The target is the PTS lactose/cellobiose transporter subunit IIA from *Enterococcus*.

Target sequence: MSTEKIKALAFQISYVSDDASEEFRKGIESLRQKNLEKMIQHIKQGQEHLALARTLQTKLLQEDIDRLPYAINELHVVDNFCEASVLGRCGQYLLEVMEKQRMREVRRMKRRQRLEYRV

Starting binder, the first parent sequence: MSKKKKKKIKKKLKKIIKRLKRFLYLLRKLFDVPNDPDPNVEDLLDVILELLDFFDSDGFGFFSDFVEILYSD

Predicted structure:
Amino acid sequence: MSTEKIKALAFQISYVSDDASEEFRKGIESLRQKNLEKMIQHIKQGQEHLALARTLQTKLLQEDIDRLPYAINELHVVDNFCEASVLGRCGQYLLEVMEKQRMREVRRMKRRQRLEYRV
Amino acid sequence: MSKKKKKKIKKKLKKIIKRLKRFLYLLRKLFDVPNDPDPNVEDLLDVILELLDFFDSDGFGFFSDFVEILYSD
């Protein structure tokens, strides 16, 4: 891969990572506003951006370390990807805890129904 | 390397370490909520909002800051 293609790939990873972070932030804000449908949509969109960024980073990591420019913009790529990854994990945890909370409420309802029925 | 330059680098490293310690503390809080035997969304959201405040105020530019120190010669 040429140096110019490596730079273009690095910029694309940073750009897509920023898109992912923005979607995850919008998802978290939607949850604060009690809009679960929008929250799920934003988390899914952010996850799609992050998956693309991860695929592009895998291509970049296949290059020899000696061919990778040490220019400061590649380090912005790492910072942006790490921030997006942390926010993506936050989105994933929100969805997981929401499902656990829903299942607990379902079990409580079933337990209450059984107690009332047994009489 | 001059004594003045070494002192400047030490100050920059102290700032980065302080920011890193705060970030690692927030990460620990983030993982503690899902590992709670009875986690809930509000507790997790509170921790996530603290993390967002960290990103907005302190920033995540650890790698960029380290590179700036390395190339400050």

Every structure below, and every gain, loss or tie in binding, was computed, not measured.

### Round 1: V41I

With V41I, the binder was predicted to be a far poorer one than the parent sequence, which stayed in place. Val41 sits at the start of the binder's second helix. It had rested against the target's Val97 and Met98, while its backbone hydrogen-bonded to Gln101. With Ile41 the model could not settle on a placement, so there were no new contacts to compare. Isoleucine is just as greasy but slightly larger, so a lack of spare room is a reasonable inference.

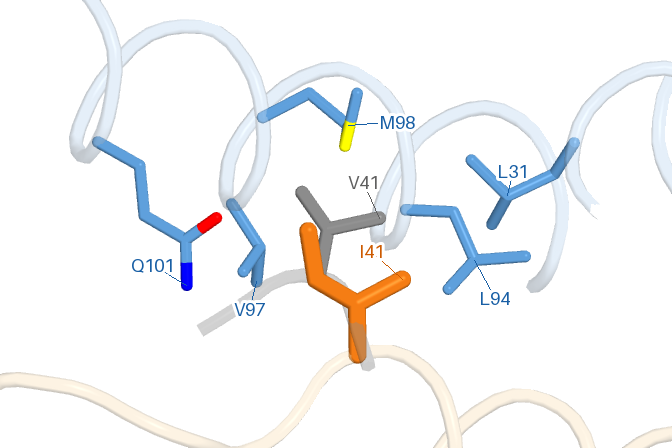
Close-up of V41I, with the old binder side chain in gray, the new one in orange, and the target's Leu31, Leu94, Val97, Met98 and Gln101 in blue. Dashes in these pictures mark polar contacts in a single prediction; only those that persist from model to model count as bonds in the text.

### Round 2: F60L

By the computation, F60L appeared to compromise binding severely, and the parent sequence was kept. Phe60 lies in the loop before the binder's third helix, where its ring had covered the target's Asp79 and Cys82. Leu60 held no lasting contact with the target. Leucine is hydrophobic too, so the likely shortfall was the size and flat aromatic surface of the lost ring.

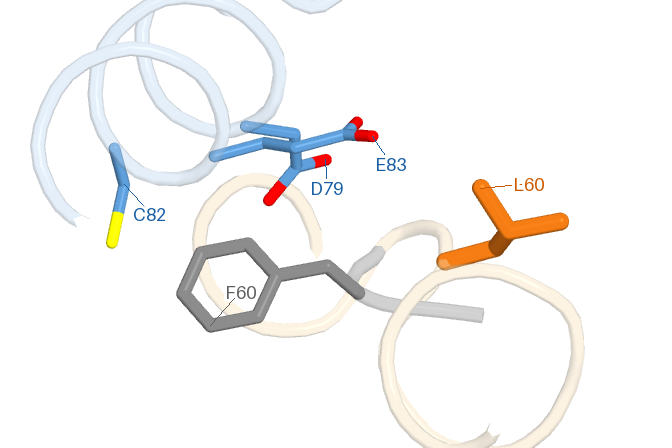
Close-up of F60L beside the target's Asp79, Cys82 and Glu83.

### Round 3: F63V

F63V, applied to this binder, was predicted to yield a looser binder of the target, so the parent sequence did not change. Phe63, on the third helix, had touched the target's Val78 and Asp79, with a backbone hydrogen bond to Asp79. Val63 kept only Val78. Nearby, the binder's Ser64 lost its hydrogen bond to His76 and its backbone bond to Asp79. New contacts from Val41 to Leu31 and from Phe60 to Val86 did not make up the difference. The smaller side chain probably covered too little of the target.

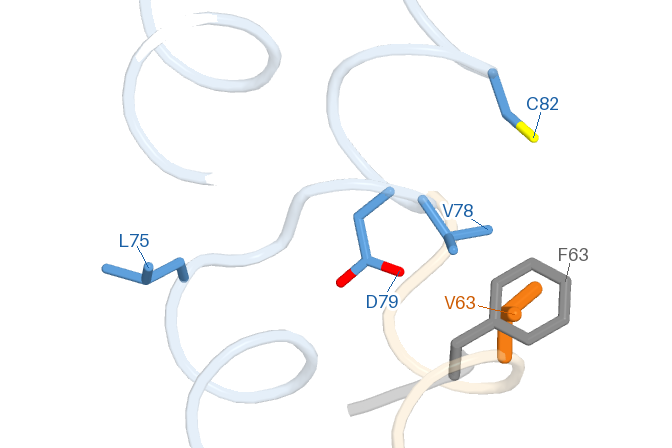
Close-up of F63V beside the target's Leu75, Val78, Asp79 and Cys82.

### Round 4: I48L + L51N

In the model, binding after I48L + L51N moved sharply downward relative to the parent sequence, which was retained. Both residues belong to the second helix. Ile48 had sat among the target's Ile28, Cys90 and Leu94, and Leu51 had leaned on Val86. The altered binder had no dependable placement. Asn51 put a polar group where a greasy one had met valine, a plausible source of trouble, but the two mutations were never separated here.

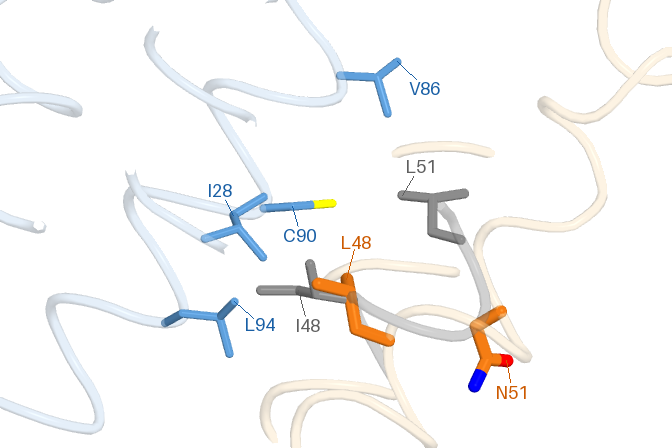
Close-up of I48L + L51N beside the target's Ile28, Val86, Cys90 and Leu94.

### Round 5: P39E + L44Q

Entry type: variant. Change: P39E + L44Q. Verdict: predicted to be strongly destabilizing for binding, leaving the parent sequence as it was. Pro39, in the loop before the second helix, had touched the target's Val97 and made a backbone hydrogen bond to Arg104. Leu44, one helical turn into the interface, had covered Tyr93, Leu94 and Val97. The model gave no trustworthy pose for the pair. Both mutations brought polarity to a largely hydrophobic patch, which may explain the loss, though not how it divides between them.

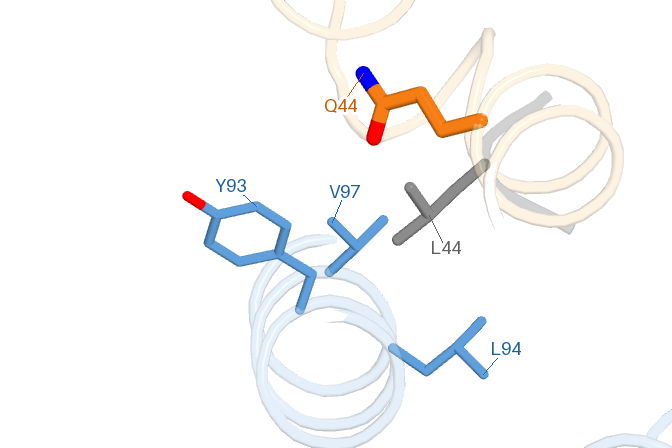
Close-up of L44Q, laid onto the earlier design's pose, beside the target's Tyr93, Leu94 and Val97.

### Round 6: R19K + I48T

Carrying R19K + I48T, the binder was predicted to be much poorer than the parent sequence, which remained the reference. Arg19, on the first helix, had no lasting contact with the target, and lysine keeps its positive charge. Ile48 had filled the space by the target's Ile28, Cys90 and Leu94. Threonine is smaller and carries a hydroxyl, so I48T is the likelier cause. That is only an inference, since the mutations came together and no reliable pose emerged.

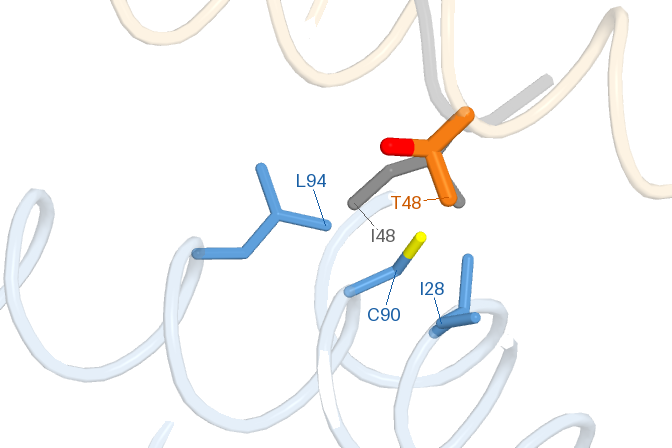
Close-up of I48T beside the target's Ile28, Cys90 and Leu94.

### Round 7: P39M

By the computation, P39M appeared to compromise binding, a plain loss that left the parent sequence standing. Pro39 had rested on the target's Val97 and bonded through its backbone to Arg104. Met39 merely grazed both residues, and the neighboring Asp38 of the binder lost its salt bridge with Arg104. Methionine is also hydrophobic, so greasiness alone did not preserve this corner. The lost charge pairing probably contributed.

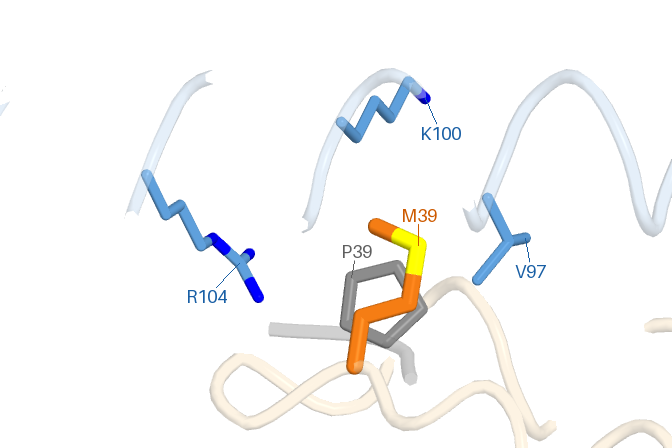
Close-up of P39M beside the target's Val97, Lys100 and Arg104.

### Round 8: I48Y

I48Y, applied to this binder, was predicted to yield a far looser binder of the target, and the parent sequence carried on. Ile48 had been in close contact with the target's Ile28, Cys90 and Leu94. No placement of the tyrosine variant was dependable enough to read new contacts from. Tyrosine is much bulkier than isoleucine and adds a hydroxyl, so it likely suited this hydrophobic spot poorly.

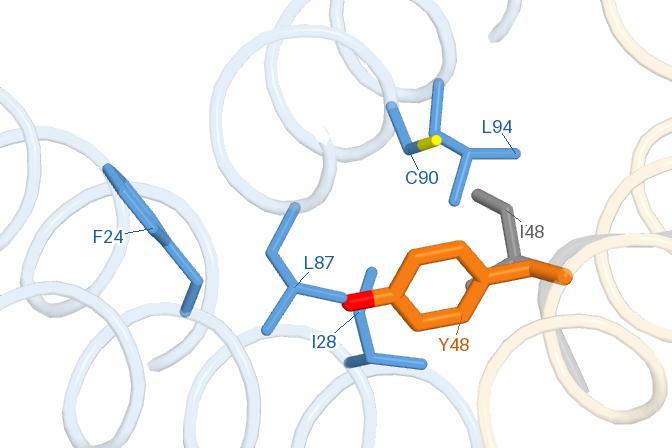
Close-up of I48Y beside the target's Phe24, Ile28, Leu87, Cys90 and Leu94.

### Round 9: F62H

In the model, binding after F62H moved far downward relative to the parent sequence, which was not replaced. Phe62, at the start of the third helix, had made only glancing contact with the target's Asp79. The histidine variant had no reliable pose. Such a slight contact does not account for so large a loss, and the cause stays open.

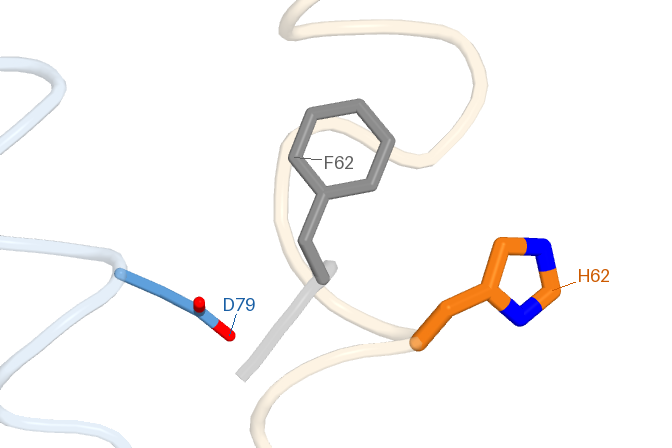
Close-up of F62H beside the target's Asp79.

### Round 10: G61H

Entry type: variant. Change: G61H. Verdict: predicted to be stabilizing for binding, so the binder with His61 became the new parent sequence. Gly61, in the loop before the third helix, had only brushed the target's Asp79, and His61 did no more. Elsewhere, the binder's Val41 gained contact with Leu31, while Ser64 lost its hydrogen bond to His76. These small shifts do not clearly explain the gain. Histidine can carry positive charge, which might favor a place near an aspartate, but that is tentative.

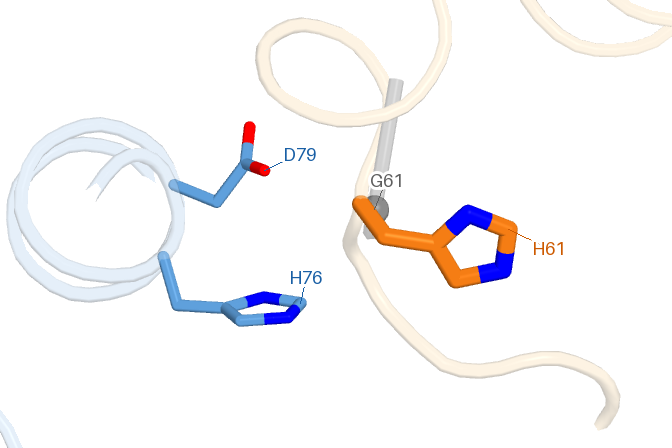
Close-up of G61H beside the target's His76 and Asp79.

### Round 11: V41I + F55Y

With V41I + F55Y, the binder was predicted to be far poorer than the parent sequence, which kept its place. Val41 now touched the target's Leu31 as well as Val97 and Met98, and still bonded through its backbone to Gln101. Phe55, late in the second helix, had lain against Glu83, Val86 and Leu87. The double variant had no settled pose. V41I had brought a similarly large loss alone in the earlier parent, so it is the likelier culprit, though this round could not prove it.

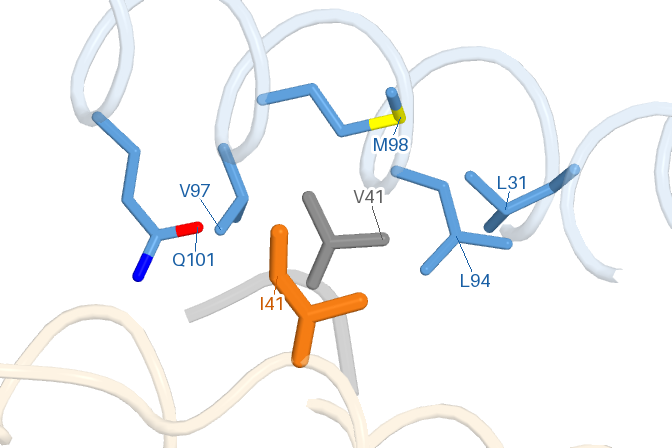
Close-up of V41I beside the target's Leu31, Leu94, Val97, Met98 and Gln101.

### Round 12: F55Y + F62P

By the computation, F55Y + F62P appeared to be neutral for binding, and the parent sequence was not replaced. Tyr55 kept the target's Glu83 and Leu87 but let go of Val86. Pro62 only skimmed Asp79, where Phe62 had made a backbone hydrogen bond. The binder's Leu52 gained Leu87, and His61 gained His76 and Asp79. Against that, Leu27 lost Val86, Val41 lost Leu31, and Phe60 lost Asp79. Gains and losses may have roughly cancelled. Tyrosine keeps the aromatic ring, which could be why position 55 held on to most of its contacts.

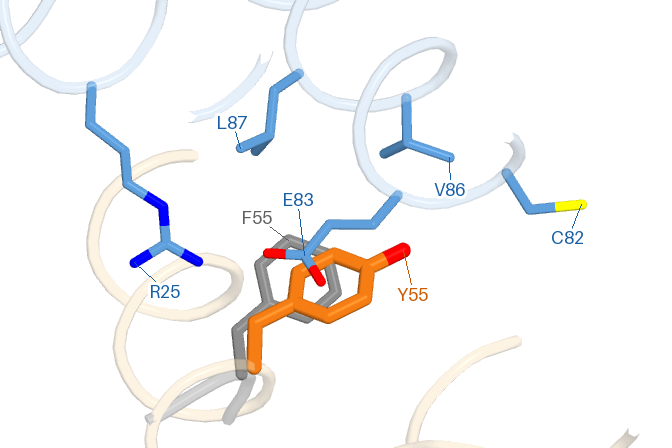
Close-up of F55Y beside the target's Arg25, Cys82, Glu83, Val86 and Leu87.

### Round 13: P39A + I48S

P39A + I48S, applied to this binder, was predicted to yield a far looser binder of the target, and the parent sequence stayed. Ala39 lost both the contact with Val97 and the backbone bond to Arg104. Ser48 just brushed the target's Ile28 and Leu94 and no longer reached Cys90. The binder's Asp38 released Arg104, and Val41 lost its backbone bond to Gln101. A regained hydrogen bond from Ser64 to His76 was little compensation. Both new side chains are smaller, which fits the thinner contact, but their shares of the loss are unknown.

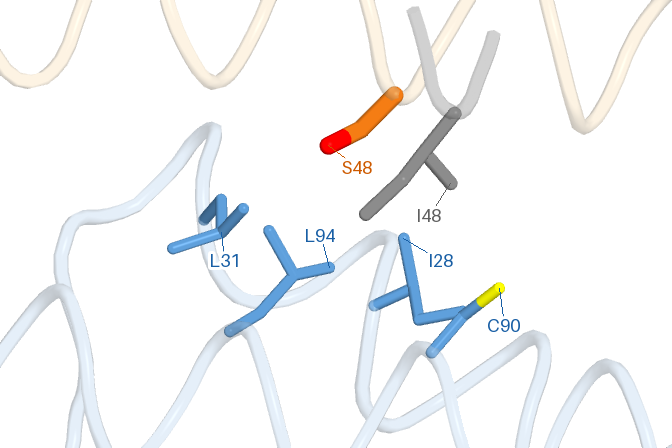
Close-up of I48S beside the target's Ile28, Leu31, Cys90 and Leu94.

### Round 14: F60S + F63Y

In the model, binding after F60S + F63Y moved far downward relative to the parent sequence, which was kept. Phe60 had covered the target's Asp79, Cys82 and Glu83, whereas Ser60 only grazed Asp79. Tyr63 preserved both the contact with Val78 and the backbone bond to Asp79. The binder's Ser64 gained hydrogen bonds to Asn73 and His76, and Leu52 gained Leu87, while Leu27 lost Val86 and Val41 lost Leu31. The small, polar serine is the likelier source of the loss, though the pair was not split.

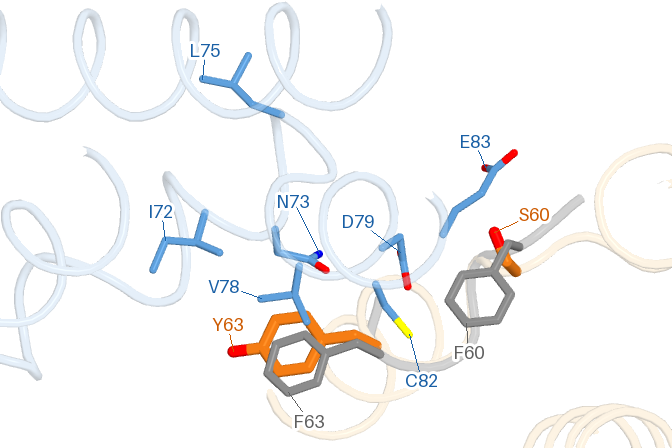
Close-up of F60S + F63Y beside the target's Ile72, Asn73, Leu75, Val78, Asp79, Cys82 and Glu83.

### Round 15: F55I + F62Y

Entry type: variant. Change: F55I + F62Y. Verdict: predicted to be destabilizing for binding, with no change to the parent sequence. Ile55 kept the target's Glu83 but lost Val86 and Leu87. Tyr62 skimmed Asp79 without the backbone hydrogen bond, and the binder's Leu27 lost Val86. The bond at position 62 had also vanished in the neutral F55Y + F62P variant, so the missing ring at position 55 may matter more. The two effects remain unseparated.

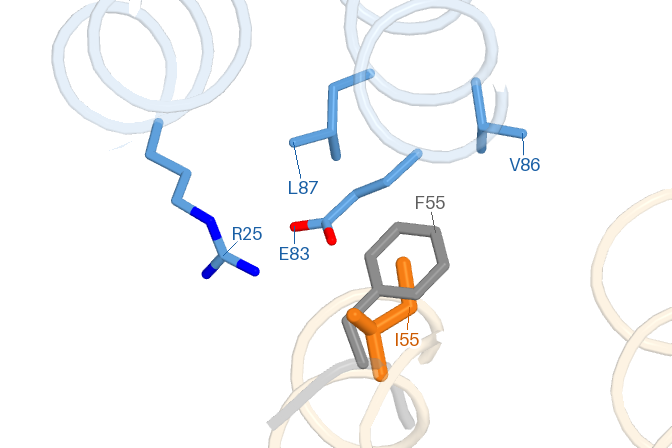
Close-up of F55I beside the target's Arg25, Glu83, Val86 and Leu87.

### Round 16: I48S

Carrying I48S alone, the binder was predicted to be far poorer than the parent sequence, which held. Ile48 had contacted the target's Ile28, Cys90 and Leu94, and the serine variant had no dependable pose. This mutation was therefore enough by itself for a large predicted loss, with no change at position 39. Serine is small and polar, a likely mismatch for greasy surroundings.

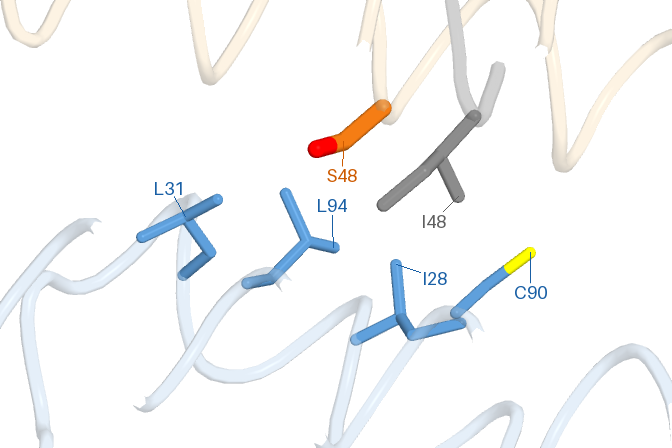
Close-up of I48S beside the target's Ile28, Leu31, Cys90 and Leu94.

### Round 17: L27W + N40F

By the computation, L27W + N40F appeared to compromise binding severely, so the parent sequence was retained. Leu27, on the first helix, had rested on the target's Val86. Asn40, in the loop before the second helix, had lightly touched Val97 and Gln101. No reliable pose was found for the variant. Both replacements are large aromatics, and crowding is a plausible cause, but neither was tested alone.

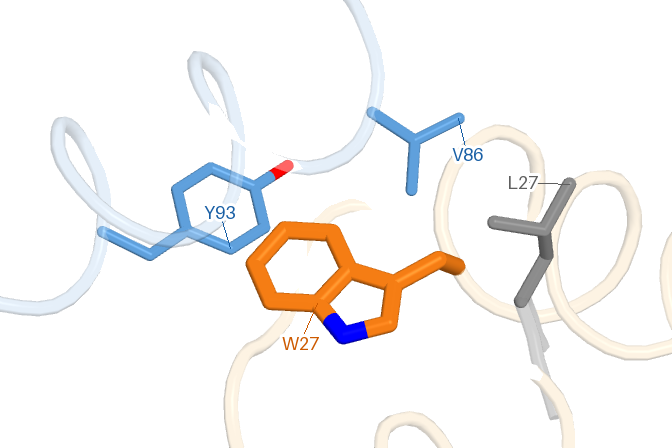
Close-up of L27W, laid onto the earlier design's pose, beside the target's Val86 and Tyr93.

### Round 18: P34A + P37D

P34A + P37D, applied to this binder, was predicted to yield a tighter binder of the target, and it became the new parent sequence. Ala34, at the end of the first helix, still touched the target's Tyr93, as Pro34 had. Position 37, in the following loop, had no lasting contact before or after. The binder's Phe31 lost its contact with Tyr93. The contacts therefore do not explain the gain, and it cannot be assigned to either mutation.

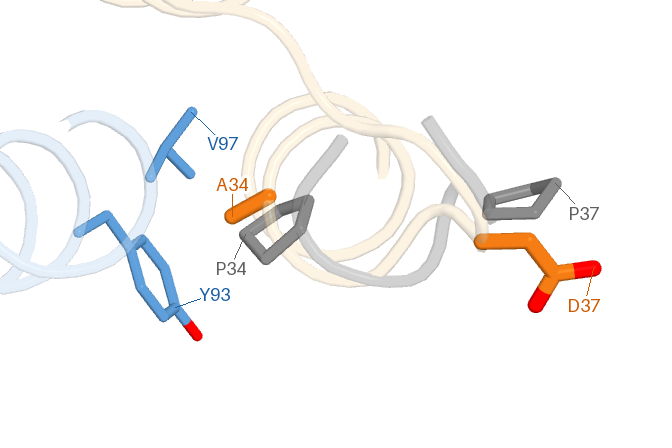
Close-up of P34A + P37D beside the target's Tyr93 and Val97.

### The final design

The last parent sequence, carrying G61H + P34A + P37D, was the best overall, with predicted binding far better than the starting binder's.

Final binder: MSKKKKKKIKKKLKKIIKRLKRFLYLLRKLFDVANDDDPNVEDLLDVILELLDFFDSDGFHFFSDFVEILYSD

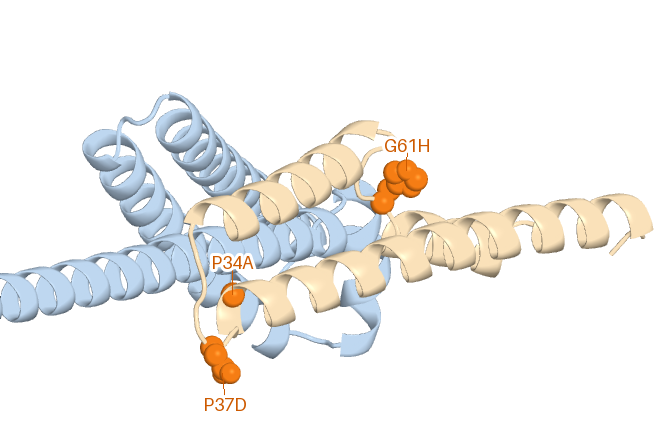
The whole final complex, with the target in pale blue, the binder in pale orange, and the side chains that differ from the start as orange spheres.

### What this target wants from a binder

The predictions favor a hydrophobic second helix. Position 48 is the clearest case: isoleucine suits the target's Ile28, Cys90 and Leu94, while tyrosine and serine each brought large losses alone, and leucine and threonine did so in pairs. Position 41 favors valine over even the slightly larger isoleucine. Leucine at 44 meets Tyr93, Leu94 and Val97, though its replacement was only tried alongside another mutation.

Around the target's Asp79, Cys82 and Glu83, the predictions favor phenylalanine at position 60, and at 63 they favor it over valine. Position 55 seems to prefer an aromatic ring, since tyrosine appeared in a neutral pair and isoleucine in a poorer one, but neither was isolated there.

Near Arg104, proline at 39 goes with a backbone hydrogen bond and a neighboring Asp38 salt bridge, and methionine there weakened predicted binding. The final model also pairs the binder's Asp56 with the target's Arg25, a contact no round tested.

What to avoid, on these predictions, is polar or oversized side chains at 48, extra bulk at 41, and loss of the ring at 60. Contacts are an incomplete guide, however: F62H did great harm from a position that barely met the target, and G61H and P34A + P37D helped without clear new contacts of their own.